User: What surface does this 63-residue minibinder cover on its target, a bacterial DUF1232 domain-containing protein?
Target: MLKALGEQLKLLSADPQNHYTSAIRQLTGPREAVRYGQPLRQMILALPKMIAQLRHWSNESGLPIRVRRIHVFALDYLYNPTDFLPANDSGFFRYLDDAYLIARIYLQTLQEKDSSGFKNQCDDPDIEKQAPKWIDLARRLLPRETLKIDKLVDNVAQNK
Starting binder: HREEIRSILVKMINATPETEVKVYKDAREVVEAILKSGDLSDIERELLEILLEFVNNYLDAVE

The two are predicted to dock like this:
């Protein structure tokens, strides 16, 4: 039910004034920009679907406290975003850290469900397949920023 | 609104099993009041509606 977020992401992605491509080039140089730009655009556009999946999992009974904490943290981050990204004040690129955080929590939730003995149940198998690749590319592109996000998630998950 | 929401989310993240029910009940009251006030962007409203649903599902399961 994330219609407004989905519409905003589509609008920003299509805006000819958005600085996403130039932001990627600034970080990678022009030769590598193709390798990062399209897959990470796909990650950002998948953000509503990933949040919808986290919402679905959060409504299941017996959610472990560790998983509940990181899902609450995801909502905290989305509602009150911390800007780790360089030189981004308005565009599609600004959602990259939100998308990374959500993809990171998405995979951790799948791993937690698998280790509890239930079948791996994902409503969108393309996202499950792509998320590890997205995370790898984001870590290569923004190693300091993604490390900070990973530490935040780990700290929340470890909280007693 | 943002500081108030941030405060309840931090309390929810740090809740213990002994405090969790009270923390979630307090969160429900705050989120319901903010949703009723109506001064939210559409995206903020969507996120708070997800939070309220999460809180209500938790409280329904423990009551």
């Amino acid at each position: 039910m994330l219609k407004a977020l989905g519409e905003q992401l589509k609008l920003l992605s299509a805006d000819p004034q958005n600085h996403y491509t130039s932001a990627i080039r600034q970080l990678t140089g022009p030769r590598e920009a193709v390798r990062y730009g399209q897959p990470l655009r796909q990650m950002i556009l998948a953000l509503p679907k990933m949040i919808a999946q986290l919402r679905h999992w959060s409504n299941e009974s017996g959610l472990p406290i560790r998983v509940r904490r990181i899902h609450v943290f995801a909502l905290d981050y989305l509602y009150n975003p911390t800007d780790f990204l360089p030189a981004n004040d308005s565009g599609f690129f600004r959602y990259l850290d939100d998308a990374y955080l959500i993809a990171r929590i998405y995979l951790q939730t799948l791993q937690e469900k698998d280790s509890s003995g239930f079948k791996n149940q994902c409503d969108d198998p393309d996202i499950e397949k792509q998320a590890p690749k997205w995370i790898d590319l984001a870590r290569r592109l923004l190693p300091r920023e993604t490390l900070k996000i990973d530490k935040l998630v780990d700290n929340v998950a470890q909280n007693k | 609104h943002r500081e108030e929401i941030r405060s309840i989310l931090v309390k929810m993240i740090n809740a213990t099993p002994e405090t969790e029910v009270k923390v979630y009940k307090d969160a429900r009251e705050v989120v319901e009041a903010i949703l009723k006030s109506g001064d939210l962007s559409d995206i903020e409203r969507e996120l708070l509606e997800i939070l309220l649903e999460f809180v209500n599902n938790y409280l329904d399961a423990v009551e």

Advisor: A largely helical face. The binder's first and third helices lie against the target's Arg68 to Asn80 stretch, and the third also reaches Leu2 to Gln8 and Arg55 to Asn59. Nonpolar side chains sit there among charged ones. All structures and effects of swaps here are computed by prediction, not measured.

User: What is the net effect on binding of I43T in the starting design?

Advisor: A predicted net loss. In the binder's third helix, Ile43 rests against the target's Ala4, Leu5 and Gln8. Threonine trades that packing for a hydrogen bond to Gln8, while binder Leu9 picks up target Leu75. The smaller, polar side chain probably covers this patch less well, so the start remains the working design.

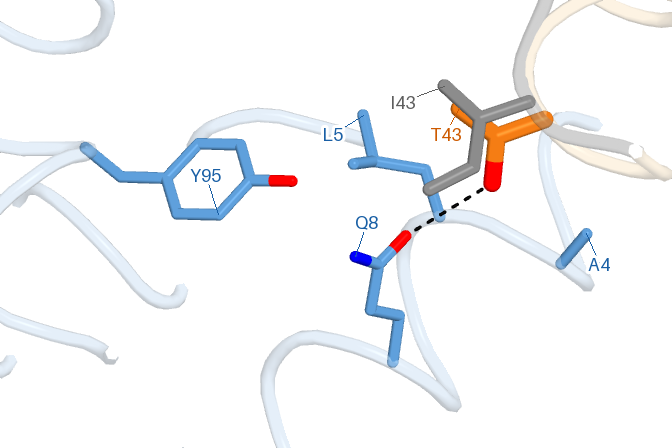
I43T beside the target's Ala4, Leu5, Gln8 and Tyr95, with the old side chain gray, the new one orange and target residues blue. Here and below, any dashes link polar atoms that lie close in one sampled model; the text goes by what most predictions agree on, which may be fewer bonds.

User: Evaluate E44Y: better binder, worse or equivalent?

Advisor: Worse, by prediction. Glutamate and tyrosine at this third-helix position both lie against the target's Tyr79, so the contacts don't explain the drop. Glu44 stays.

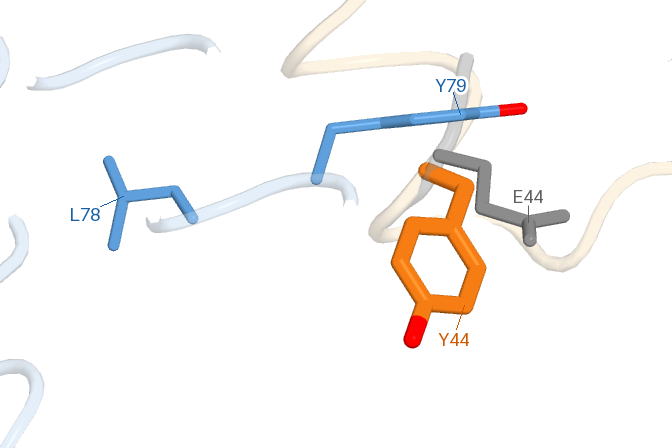
E44Y with the target's Leu78 and Tyr79.

User: I'm thinking about R2Y, D42Y and E53K together. Worth it?

Advisor: Probably not; binding is predicted to fall sharply. In the working design, first-helix Arg2 leans on the target's Tyr79, while in the third helix Asp42 grazes target Ala4 and Glu53 forms a salt bridge with target Arg55. The candidate has no reliable modelled pose and is dropped. Lysine might repel Arg55, but no single swap can be blamed.

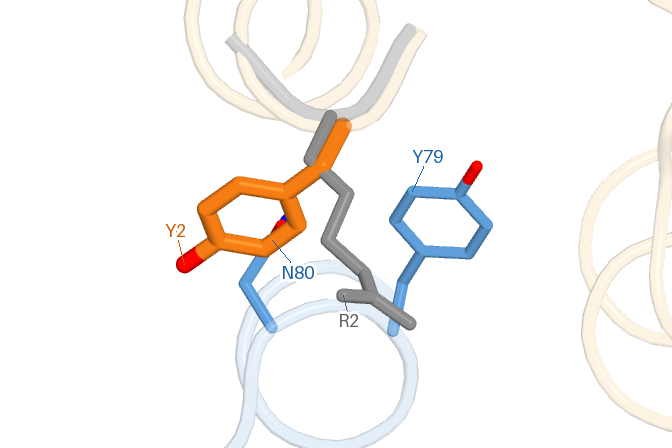
R2Y, with the candidate laid onto the earlier design's pose, near the target's Tyr79 and Asn80.

User: How would you describe the impact of P17K on binding?

Advisor: Negligible, most likely. Neither proline nor lysine in this binder loop keeps a steady hold on the target, which may be why the added charge matters little. Pro17 stays.

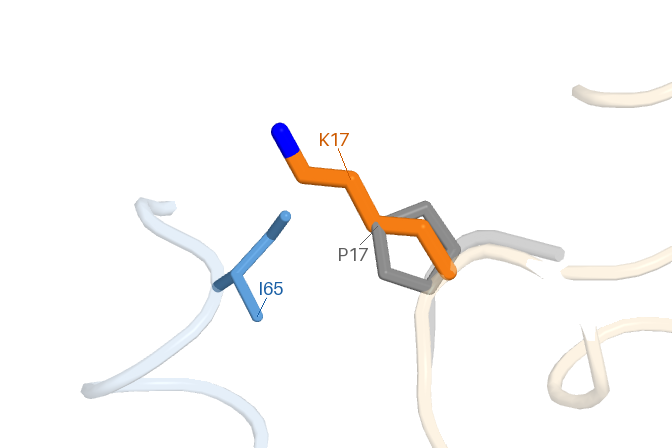
P17K with the target's Ile65.

User: Is binding gained or reduced with E53W?

Advisor: Neither; it's predicted to be about unchanged. Tryptophan gives up the salt bridge to the target's Arg55 but lies against that residue and Asn59. Binder Phe54 moves from target Arg68 and Val72 to His71 and Leu75, and binder Asn57 gains a hydrogen bond to target Ser58. These contacts may offset the lost charge pair. The working design keeps Glu53.

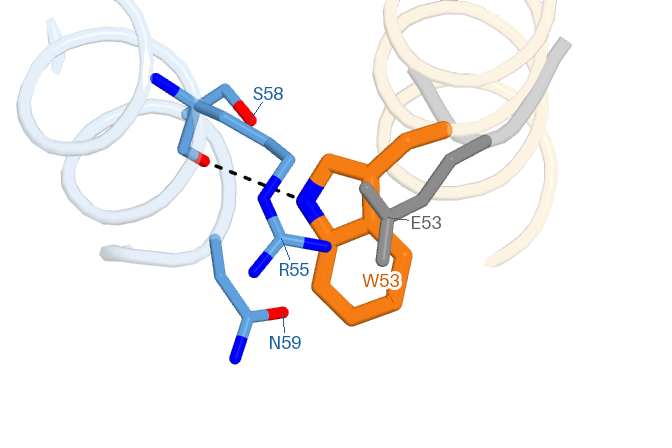
E53W with the target's Arg55, Ser58 and Asn59.

User: What do I5L, D42V and E53R together do to affinity?

Advisor: They lower predicted affinity greatly. First-helix Ile5 normally meets the target's Tyr79, Asp42 skims its Ala4 and Glu53 pairs with its Arg55, but this candidate yields no trustworthy pose and is set aside. Both triple swaps so far put a positive charge opposite Arg55, whereas neutral tryptophan is tolerated. That suggests repulsion, though both also change binder position 42 and a first-helix residue.

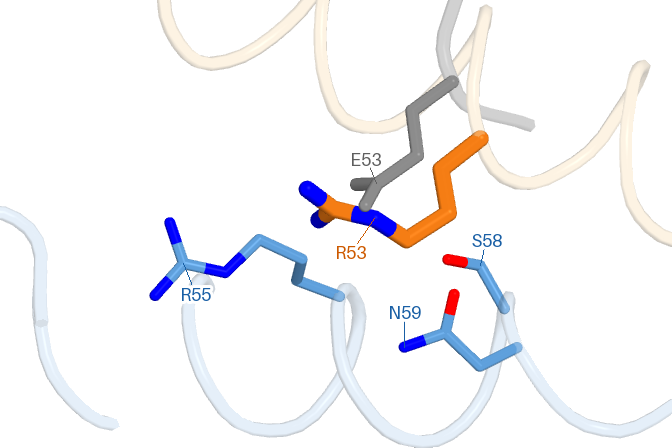
E53R with the target's Arg55, Ser58 and Asn59.

User: What is the net effect of D42E alone?

Advisor: No net effect is predicted. Glutamate keeps the negative charge and, like aspartate, only brushes the target's Ala4, so the extra length seems to find nothing useful. Asp42 stays.

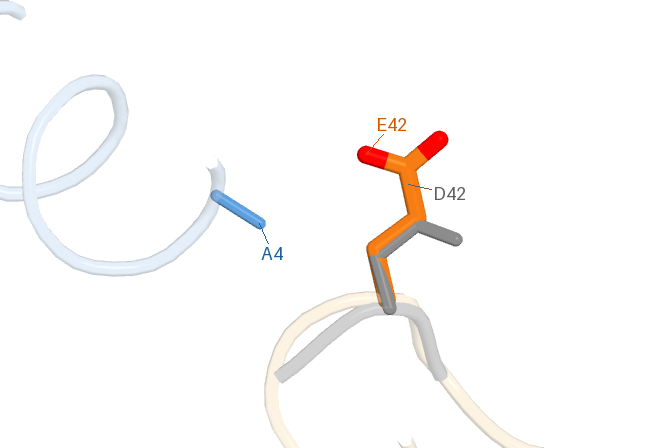
D42E with the target's Ala4.

User: Is L47Q better, worse or equivalent?

Advisor: Far worse, in the prediction. Leu47, in the binder's third helix, nestles against the target's Leu78 and Tyr79. Glutamine still touches Tyr79 and hydrogen-bonds to the Leu78 backbone, but binder Ile50 and Leu51 both lose target Leu75, although binder Leu9 gains it. A polar amide probably disrupts this hydrophobic cluster at a cost one hydrogen bond cannot repay. Leu47 stays.

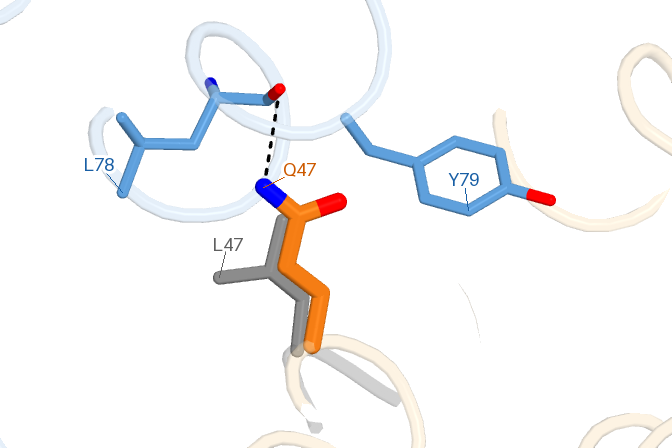
L47Q with the target's Leu78 and Tyr79.

User: Would L9M be worth making?

Advisor: Probably, yes. A gain in binding is predicted. Leu9, in the binder's first helix, packs only against the target's Asp76, while methionine reaches Val72, Leu75, Asp76 and Tyr79. Binder Ala15 also gains a backbone hydrogen bond to target Arg69. The longer, flexible side chain appears to fit this mostly nonpolar surface better. This candidate becomes the working design.

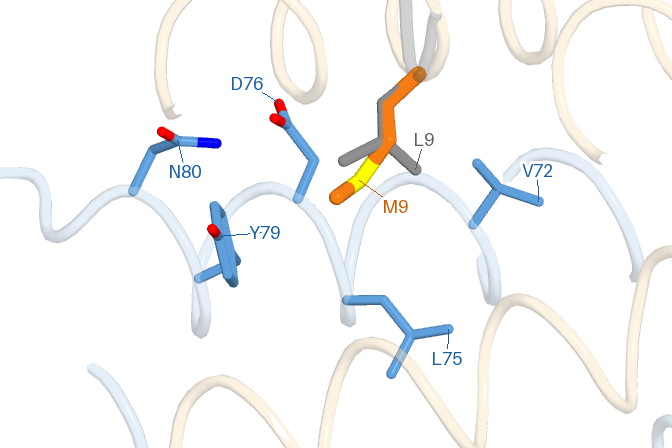
L9M with the target's Val72, Leu75, Asp76, Tyr79 and Asn80.

User: On that design, what impact does A61R have?

Advisor: Very little, the prediction suggests. Ala61, near the end of the binder's third helix, has no lasting target contact. Arginine hydrogen-bonds to the backbone of target Asn59 and touches Ser61, and binder Pro17 meets target Ile65. Such contacts at the rim may be too exposed to add much. The working design is unchanged.

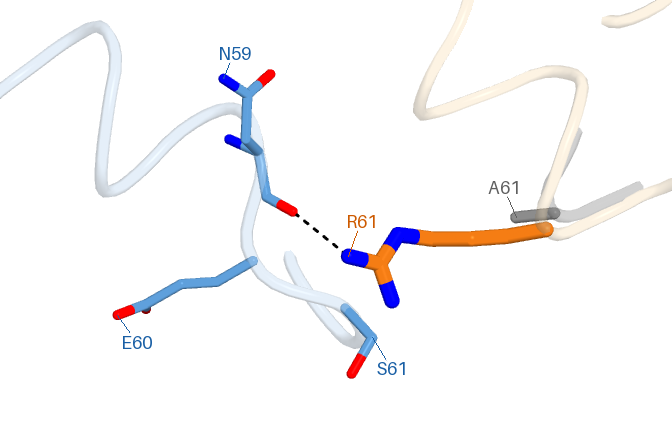
A61R with the target's Asn59, Glu60 and Ser61.

User: Does E44Q gain or lose binding?

Advisor: Neither, as modelled. Glutamine lies against the target's Tyr79 just as glutamate does, so the charge seems dispensable. Given the earlier loss with tyrosine, size or shape may matter more here. Glu44 is retained.

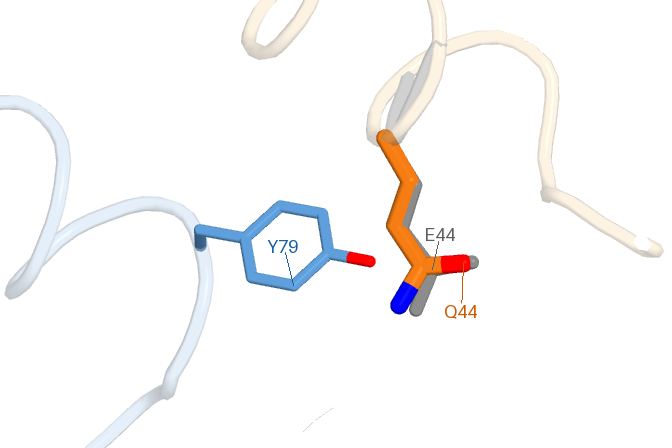
E44Q with the target's Tyr79.

User: What does N57I do to affinity?

Advisor: Nothing meaningful; predicted affinity holds steady. Asn57, in the binder's third helix, both touches and hydrogen-bonds to the target's Asn59. Isoleucine keeps only the packing, which suggests the bond contributes little. Asn57 stays.

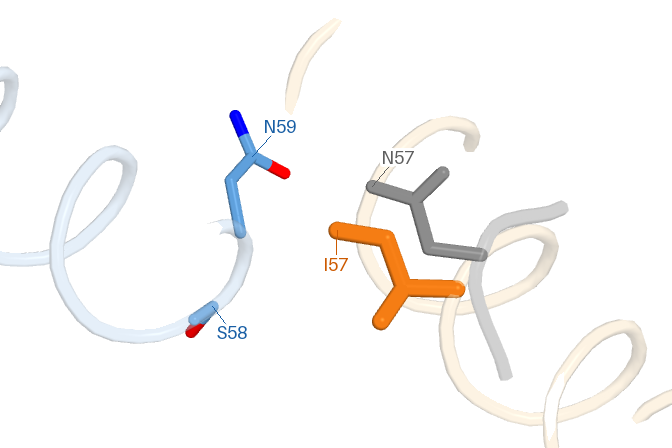
N57I with the target's Ser58 and Asn59.

User: What is the net result of L40I?

Advisor: No net change is expected. Either side chain in this binder loop makes only glancing contact with the target's Tyr79. Binder Asn57 stops packing against target Asn59, at no evident cost. Leu40 stays.

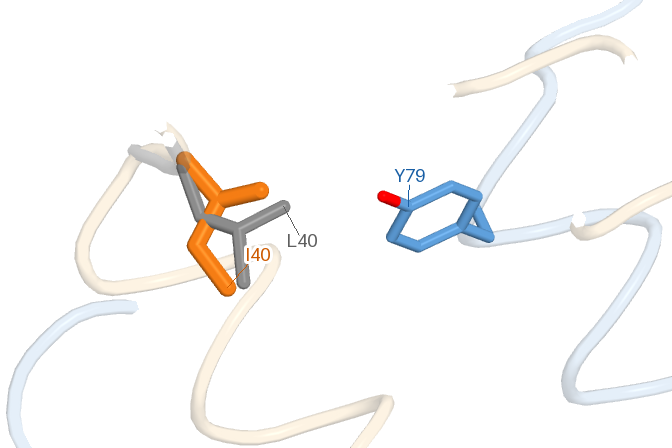
L40I with the target's Tyr79.

User: Evaluate R2K, R6H and A61R together: better, worse or equivalent?

Advisor: A better binder, by prediction. In the first helix, Lys2 keeps the hydrogen bond that Arg2 makes to the target's Tyr79 backbone in the working design, and adds packing on that residue. His6 replaces Arg6's salt bridge to target Asp76 with a hydrogen bond and packing. Arg61 again reaches the target's Asn59 backbone and Ser61, while binder Ile13 loses target Val156.

A61R alone makes no clear difference, so a closer fit along the first helix may contribute, but no one swap can take the credit. All three enter the working design.

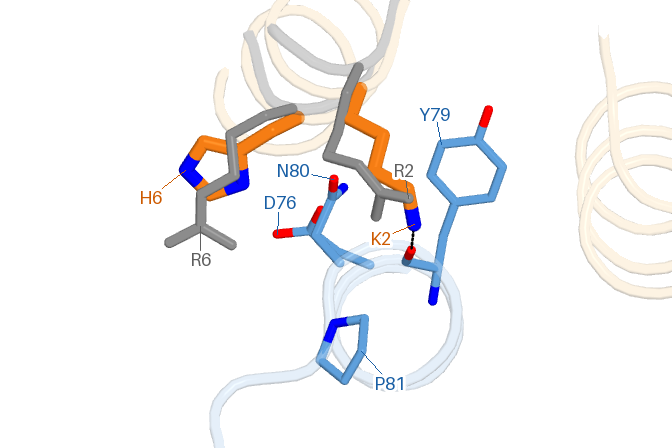
R2K and R6H with the target's Asp76, Tyr79, Asn80 and Pro81.

User: Is I50V worth a try?

Advisor: Probably, yes; binding is predicted to improve. Ile50, in the binder's third helix, contacts the target's Leu2, Arg55 and Leu75. Valine keeps the last two and exchanges Leu2 for target Ile51. Binder Ile13, Glu20 and Phe54 gain contacts with target Val156, Ile65 and Leu54, respectively. Meanwhile binder Lys2 loses its hydrogen bond to target Tyr79, and binder Glu53 lets go of target Asn59. One carbon fewer may let the helix settle more snugly. Val50 joins the working design.

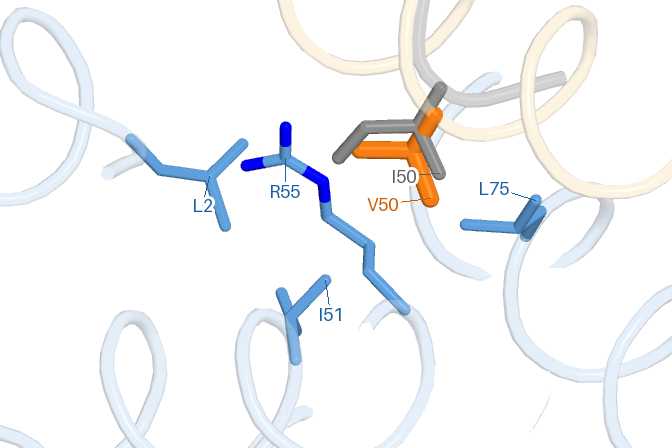
I50V with the target's Leu2, Ile51, Arg55 and Leu75.

User: How would you describe the impact of Y58F?

Advisor: Negligible, most likely. Both rings at this third-helix position rest against the target's Arg68, so the hydroxyl appears unnecessary. Tyr58 stays.

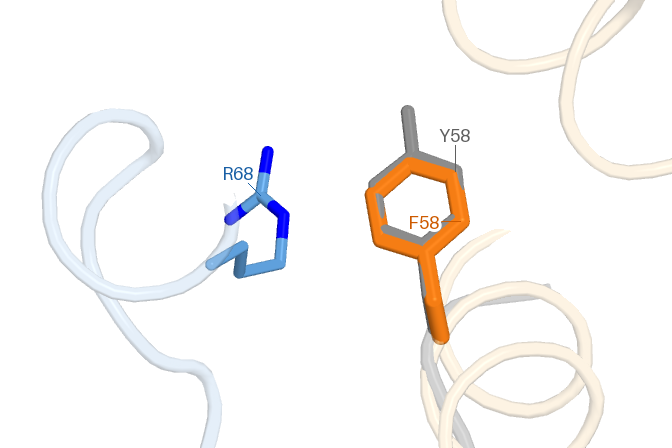
Y58F with the target's Arg68.

User: Is binding gained or reduced with F54Y?

Advisor: Neither; the prediction is about level. The binder's Phe54, in the third helix, sits among the target's Leu54, Arg55, Ser58, His71 and Leu75. Tyrosine keeps the last four contacts and hydrogen-bonds to His71 and the Leu54 backbone. Binder Tyr24 gains a hydrogen bond and packing with target Arg68, while binder Glu20 and Asn57 lose packing on target Ile65 and Ser58. The new bonds may only repay the cost of taking a hydroxyl out of water. Phe54 stays.

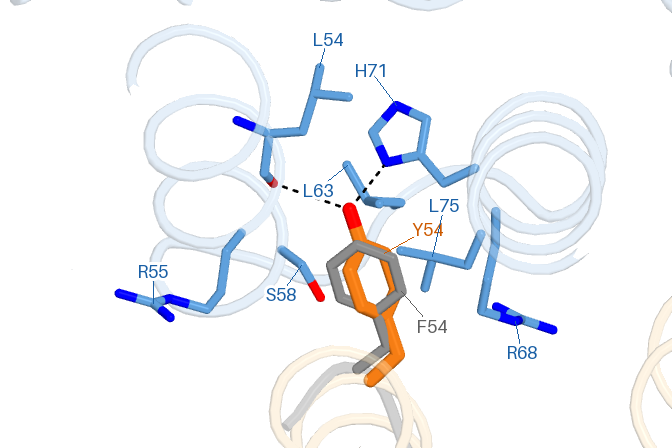
F54Y with the target's Leu54, Arg55, Ser58, Leu63, Arg68, His71 and Leu75.

User: Which design comes out best overall?

Advisor: The one carrying R2K, R6H, L9M, I50V and A61R. It is predicted to bind far better than the start, with a confidently modelled interface.
Final binder: HKEEIHSIMVKMINATPETEVKVYKDAREVVEAILKSGDLSDIERELLEVLLEFVNNYLDRVE

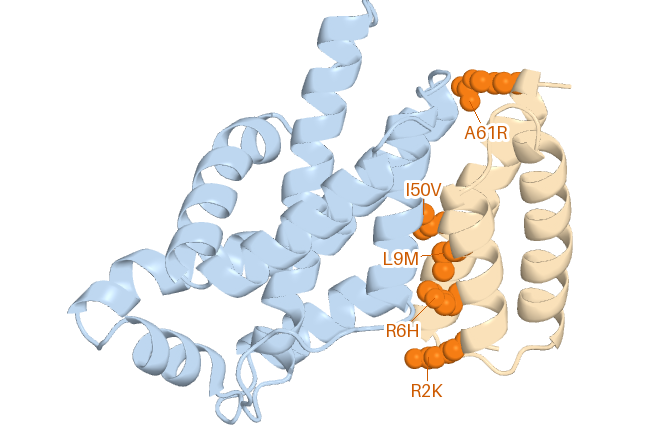
The whole final complex, with the target pale blue, the binder pale orange and side chains that differ from the start as orange spheres.

User: So what does this target want from a binder?

Advisor: The predictions favor well-fitted hydrophobic side chains over the target's Val72, Leu75, Leu78 and Tyr79. On the binder, that means flexible methionine at 9, leucine at 47 and compact valine at 50, with an aromatic ring at 54 and isoleucine at 43 covering the neighboring patches. Binder Ile5, Met12, Ile13, Leu48 and Leu51 complete the packing, though none is tested alone.

Around that core, the favored design has Lys2 against target Tyr79, His6 against target Asp76 and Arg61 by the target's Ser58 to Gly62, three swaps that help as a set. Its Glu46 hydrogen-bonds to the backbone of target Lys3 to Leu5, and its Glu20 and Glu53 pair with target Arg68 and Arg55. Binder positions 17, 40, 42, 57 and 58 accept the single swaps tried.

The predictions argue against polar replacements at binder positions 43 and 47, against tyrosine at 44 and, less certainly, against a positive charge at 53. On this surface they favor close nonpolar packing over a hydrogen bond gained at its expense.